Side-chain substitutions in a minibinder against an Arm DNA-binding domain-containing protein

The starting design is a 65-residue minibinder whose two helices lie against a helical surface of an Arm DNA-binding domain-containing protein from Photobacterium. All structures and changes in binding described here are computed, and none has been checked by experiment.

Target sequence: MNMARQVTRLTDRKVKTIAPTGKEFTLSDGNGLQLRVRPAGTKSWQFKYSDPVTNKTQKLTLGTYPDLSLANARTKSVEYRELLAQHINPKSFEQTTSRYLLTIAELWFLDR

Starting binder sequence: QSLDGFSPETLEELKPDARKIFRRYRENRKRKGIDSPEDRALMMEELKPLVRRHARRVFAAQAAQ

Predicted complex (target, then binder):
Amino acid sequence: MNMARQVTRLTDRKVKTIAPTGKEFTLSDGNGLQLRVRPAGTKSWQFKYSDPVTNKTQKLTLGTYPDLSLANARTKSVEYRELLAQHINPKSFEQTTSRYLLTIAELWFLDR
Amino acid sequence: QSLDGFSPETLEELKPDARKIFRRYRENRKRKGIDSPEDRALMMEELKPLVRRHARRVFAAQAAQ
């Protein structure tokens, strides 16, 4: 049997129409991107990866469907895969960036 | 530099580009006569790529050590 390697990418229709089951579950889009469907039907995007230093599995929430579309979730996942290629932990990167944006707002913006 | 490689003083190195963004925001506020939350949000979105680009350089340098 020739079972071609299948990476079943999600489609816009699949994401829109997938129904909750009363239990939390996830659907993979490949390359670490997952759609998380909560028991009540809320859908959110997660990026699953290995920390390049510790090798521990990490997950980042990217945003909630439909506010964050499949296409934009994929764009975010590509950005995080690029960080991983540079041995940068995406979680640490986002935490640091968020802190410095708040610092800039406090120092420059609120002073006026 | 700190363990994170980021500080308010380090972000001063981005100052020319950040000053353009702040100047546009200040001019809009003067023209409108109010401090708009929407304009603040737009300013923060403009700053985000500058800060992210700087953070990428810092983290990449740390990873290379």

Binder Phe6, in the opening loop, rests against target Tyr100. From the binder's first helix, Leu11, Lys15, Ala18 and Phe22 cover a patch formed by target Tyr100, Ile104 and Trp108. The second helix sets Val51, Ala55 and Phe59 along the target surface between Leu101 and Ile88, while binder Arg52 pairs with target Glu94. Each candidate is made from, and compared with, the best design so far, called the reference.

The first candidate combines p.Asp4Met and p.Arg56Tyr, and predicted affinity stays about the same. In the binder's loop, Met4 meets target Arg99, which aspartate only grazes. On the second helix, Tyr56 gives up arginine's hydrogen bond to target Gln86 but extends its contact to Ile88 and Phe93. The added packing may simply offset the lost polar bond. The starting design remains the reference.

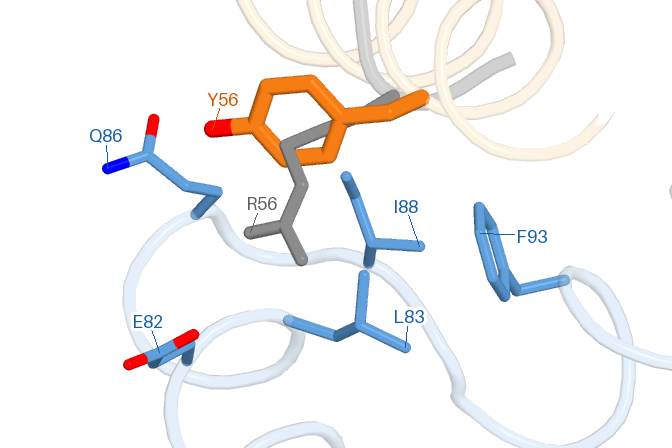
The p.Arg56Tyr site, with the old side chain in gray, the new one in orange, and target residues including Leu83, Gln86, Ile88 and Phe93 in blue. The close-ups each come from a single predicted structure, whose polar contacts are dashed; the text counts only contacts that most of the models share.

Pairing p.Leu47Trp with p.Arg56Ile is also computed to be neutral. Binder Trp47, on the second helix, leans on target Ile104, which leucine scarcely reaches. Binder Ile56 leaves target Leu83 and Gln86 for Phe93, a natural partner for a nonpolar side chain. Neither substitution is kept.

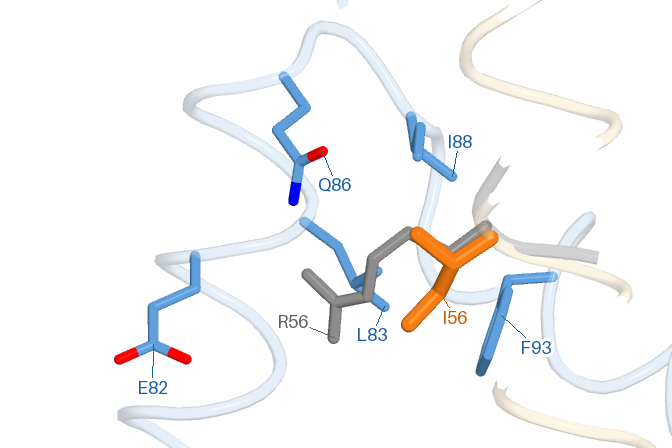
Substitution p.Arg56Ile beside target Leu83, Gln86 and Phe93.

With p.Phe6Met and p.Val51Ile, predicted affinity is essentially unchanged. Binder Met6 touches target Tyr100 and Thr103 but lacks the backbone hydrogen bond that Phe6 makes to Tyr100. Binder Ile51, one carbon larger than valine, adds target Tyr100 and Ile104 to Thr97 and Leu101. Broader contact brings no net gain here, and the reference stands.

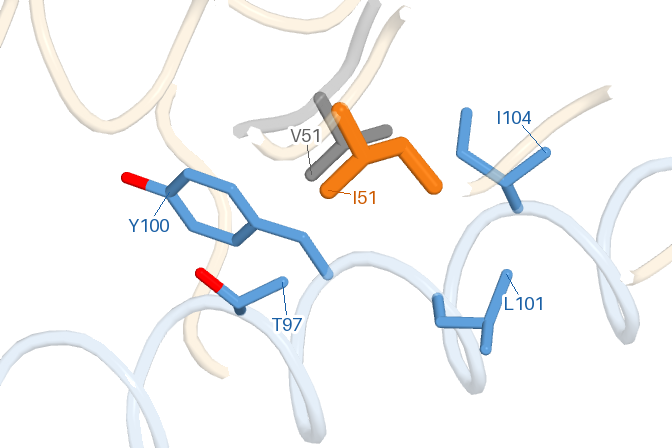
Substitution p.Val51Ile among target Thr97, Tyr100, Leu101 and Ile104.

The single substitution p.Phe59Met is predicted to stabilize the complex. Near the end of the second helix, methionine meets the same target residues as phenylalanine: Ile88, Ser92, Phe93 and Thr96. Binder Ala63 also comes against target His87. A flexible chain may fit this junction of loop and helix better than a rigid ring, letting the end of the binder settle. This candidate becomes the reference.

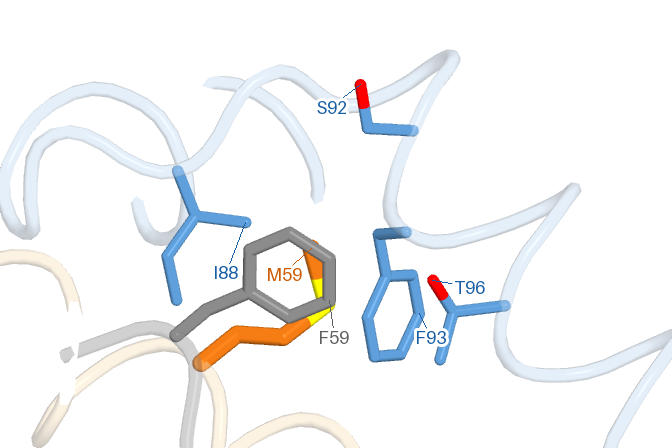
Substitution p.Phe59Met with target Ile88, Ser92, Phe93 and Thr96.

Together, p.Pro16Ala and p.Glu45Ala are computed to be favorable. Neither position, one in each helix, has a lasting target contact before or after. Elsewhere, binder Ala18 reaches target Ile104, and binder Arg29 forms a salt bridge with target Asp111 and a hydrogen bond to its backbone. Alanine favors helices whereas proline disrupts them, so a more regular scaffold is a plausible cause, although the two effects cannot be separated. Both substitutions are carried forward.

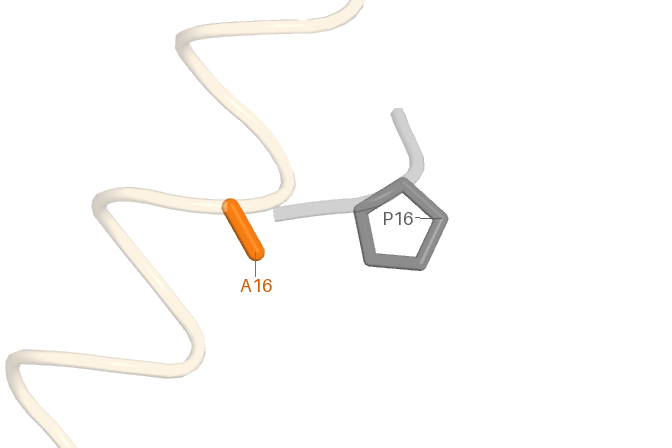
Substitution p.Pro16Ala, with the old binder laid onto the new pose and no target residue near enough to draw.

When p.Ser2Asp and p.Gly5Val are added, predicted affinity rises. Binder position 2 stays free of the target, while Val5 gains a backbone hydrogen bond to target Tyr100. Binder Phe6 now lies against target Thr96 and Arg99, and binder Leu11 regains contact with target Tyr100. Valine restricts the backbone more than glycine and may steady the loop, but aspartate could contribute too. Both enter the reference.

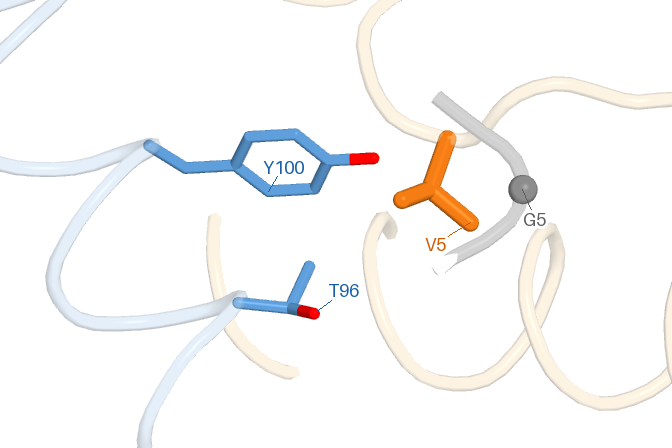
Substitution p.Gly5Val near target Thr96 and Tyr100.

The substitution p.Leu11Ser is predicted to destabilize the complex. Leucine, on the first helix, lies against target Tyr100, whereas serine makes no lasting contact. Binder His54 also loses that tyrosine, although binder Arg40 gains target Trp108. A small polar side chain probably leaves the aromatic ring poorly covered. Leu11 is retained.

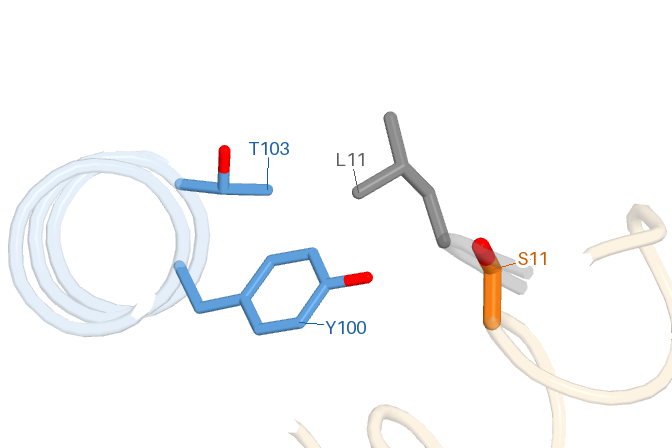
Substitution p.Leu11Ser beside target Tyr100 and Thr103.

A candidate carrying p.Phe22Leu shows no clear change in predicted affinity. From the first helix, leucine reaches target Ile104, Leu107 and Trp108, just as phenylalanine does, and binder Lys15 picks up target Thr103. This patch appears to accept either an aliphatic or an aromatic group of sufficient reach. The reference keeps Phe22.

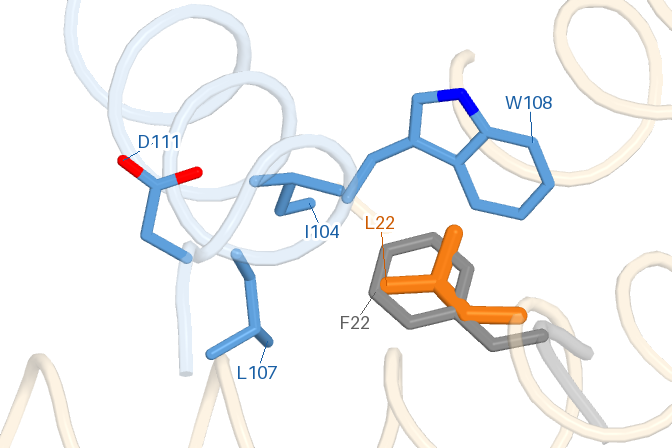
Substitution p.Phe22Leu with target Ile104, Leu107 and Trp108.

The combination of p.Leu11Phe and p.Ala63Tyr is computed to be unfavorable. Binder Phe11 keeps target Tyr100 and adds Thr103, while Tyr63, at the end of the binder's second helix, touches target His87 as alanine does. The contacts do not explain the decline, and either larger side chain could be responsible. Both are set aside.

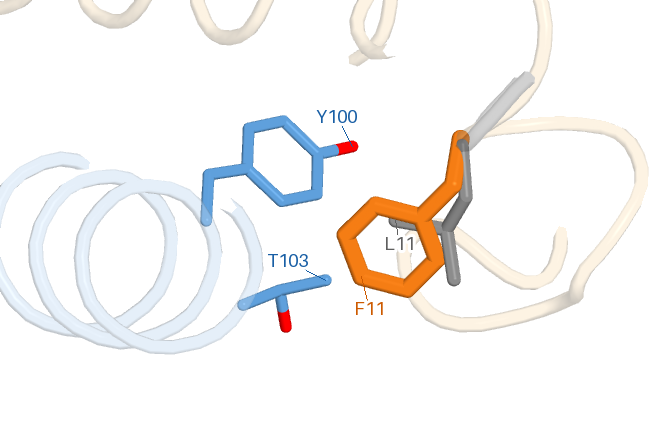
Substitution p.Leu11Phe beside target Tyr100 and Thr103.

Introducing p.Arg26Lys leaves predicted affinity about level. Lysine preserves the salt bridge from the first helix to target Asp111 and also lies against that residue and Trp108. Either positive side chain seems able to serve the acidic partner. The reference is unchanged.

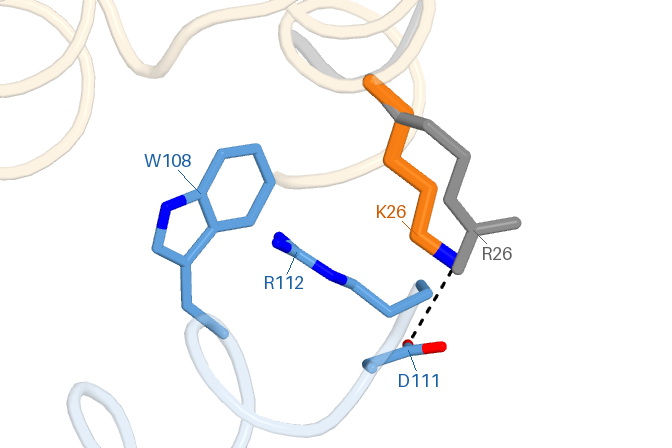
Substitution p.Arg26Lys near target Trp108, Asp111 and Arg112.

On the second helix, p.Met44Trp is computed to be neutral. Methionine only brushes target Leu101, whereas tryptophan spreads across target Ile104, Ala105 and Trp108. However, binder Arg26 trades its salt bridge with target Asp111 for a hydrogen bond to the backbone of Trp108, and binder Arg29 loses contact with that tryptophan. Gains and losses may cancel, and Met44 stays.

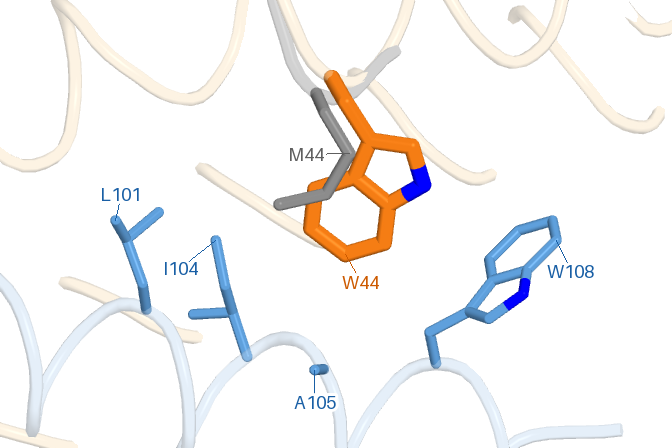
Substitution p.Met44Trp among target Leu101, Ile104, Ala105 and Trp108.

With p.Leu11His and p.Ala18Thr, predicted affinity falls sharply. Binder His11 still touches target Tyr100 and even forms a hydrogen bond to it, but binder Thr18 loses alanine's contact with target Ile104. Binder Lys15 and Arg19 let go of target Leu107, and the backbone hydrogen bond from binder Val5 disappears. Polar groups on this nonpolar face may unseat the first helix, a loss that new contacts along the second apparently cannot repay. Neither substitution is kept.

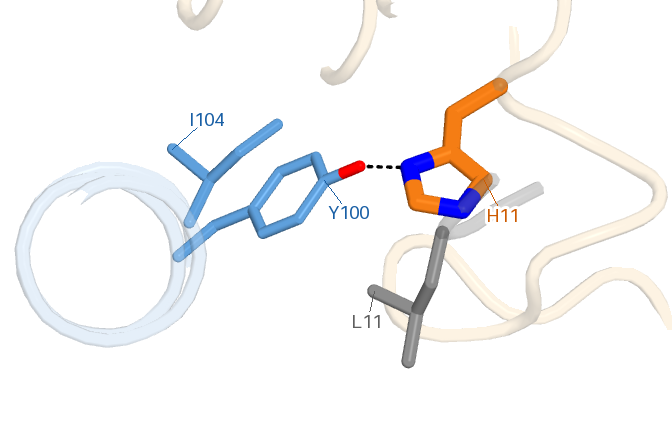
Substitution p.Leu11His with target Tyr100 and Ile104, the old binder laid onto the new pose.

The pair p.Phe22Val and p.His54Ile is predicted to destabilize the complex. On the second helix, Ile54 maintains histidine's contact with target Tyr100. Binder Val22, however, no longer holds target Ile104, Leu107 or Trp108, and the opening loop loses contacts as well. Since leucine is tolerated at position 22, valine may simply be too short, though an effect of Ile54 cannot be excluded. The reference stands.

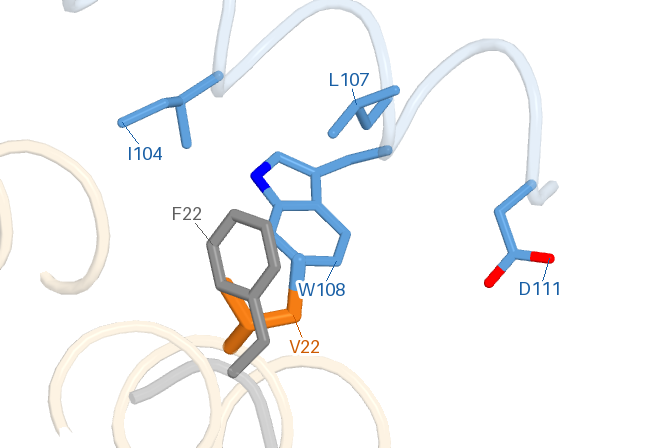
Substitution p.Phe22Val with target Ile104, Leu107 and Trp108.

For p.Thr10Gln with p.Arg56Ala, predicted affinity hardly moves. On the first helix, Gln10 loses threonine's marginal contact with target Tyr100. Binder Ala56 gives up a salt bridge to target Glu82, a hydrogen bond to Gln86 and contact with Leu83, while binder Met44 gains target Leu101 and Ala105. Taken with the tyrosine and isoleucine variants, this suggests that Arg56 adds little net stability, perhaps because water competes for its polar partners. The candidate is not adopted.

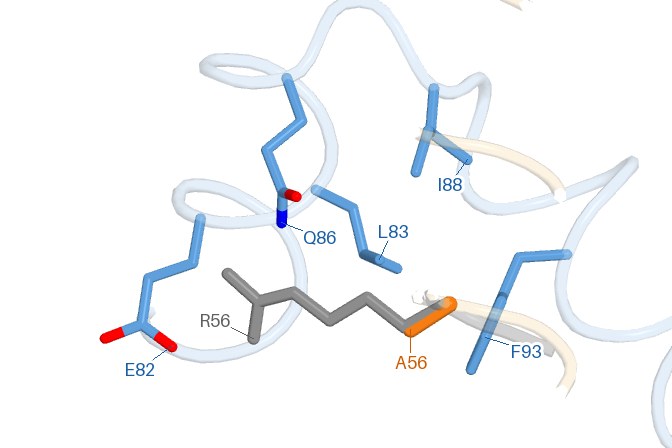
Substitution p.Arg56Ala beside target Glu82, Leu83, Gln86, Ile88 and Phe93.

The single substitution p.Ala55Leu is computed to be unfavorable. Alanine on the second helix fits against target Phe93 and Tyr100, and leucine additionally reaches Thr96 and Thr97. The binder shifts, however: its Asp2 and Leu3 move onto the target, its Phe6 leaves target Thr96 and Arg99, and its Leu11 leaves target Tyr100. The larger side chain probably acts as a wedge where the helices approach closely. Ala55 is retained.

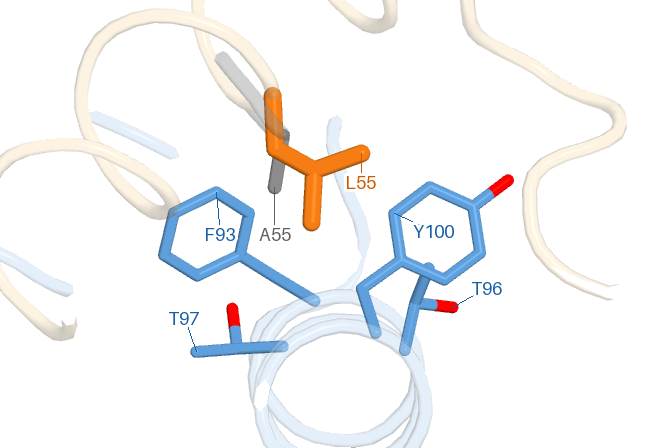
Substitution p.Ala55Leu among target Phe93, Thr96, Thr97 and Tyr100.

Combining p.Ala18Val and p.Val51Met is predicted to destabilize the complex greatly. Binder Val18 still touches target Ile104, and binder Met51 exchanges target Thr97 for Ile104 while keeping Tyr100 and Leu101. In the binder's loop, Val5 loses its hydrogen bond and Phe6 parts from target Thr96 and Arg99. Both enlarged side chains converge on the same isoleucine, so crowding is plausible, but neither can be blamed alone. The reference is kept.

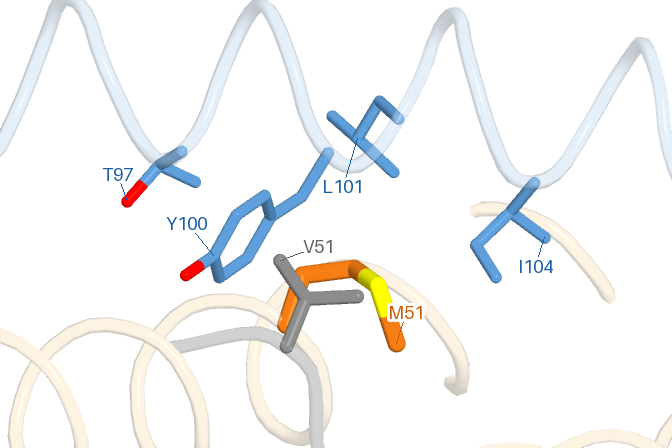
Substitution p.Val51Met among target Thr97, Tyr100, Leu101 and Ile104.

The best design overall carries p.Ser2Asp, p.Gly5Val, p.Pro16Ala, p.Glu45Ala and p.Phe59Met. Its predicted affinity is far above that of the starting design, and its interface is modelled with confidence.

Final binder sequence: QDLDVFSPETLEELKADARKIFRRYRENRKRKGIDSPEDRALMMAELKPLVRRHARRVMAAQAAQ

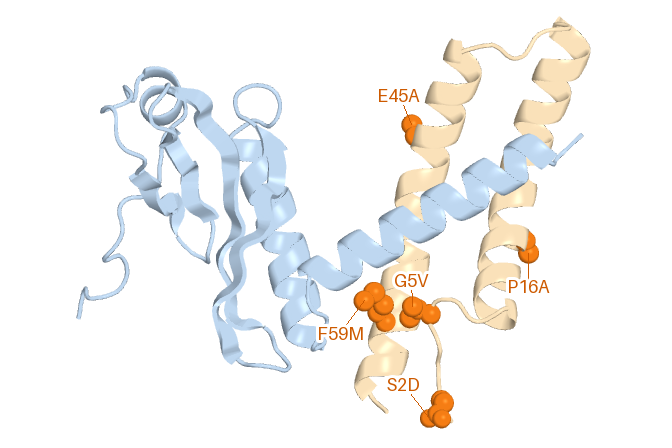
The whole final complex, with the target in pale blue, the binder in pale orange and the side chains that differ from the start as orange spheres.

Against this target, the predictions favor a closely fitted, largely nonpolar face over target Phe93, Tyr100, Ile104, Leu107 and Trp108. On the binder, that means leucine at position 11, phenylalanine or leucine at 22, valine or isoleucine at 51, alanine at 55 and methionine at 59. Alanine also looks safest at 18, since both candidates that replace it fare far worse, though each carries a second substitution. The scaffold seems to matter too: binder Ala16 with Ala45, and Asp2 with Val5, are favored as pairs.

Around this core, binder Arg26 and Arg29 meet target Asp111, and binder Arg52 meets target Glu79 and Glu94. Lysine serves about equally at binder position 26, and position 56 accepts varied chemistry. The predictions argue against a polar residue at binder position 11, extra bulk at 55 and, less certainly, a short side chain at 22 or a larger one at 18. Added contact alone, as with tryptophan at 44 or 47, brings no predicted gain. The favored designs keep the opening loop and both helices seated together around target Tyr100 and Ile104.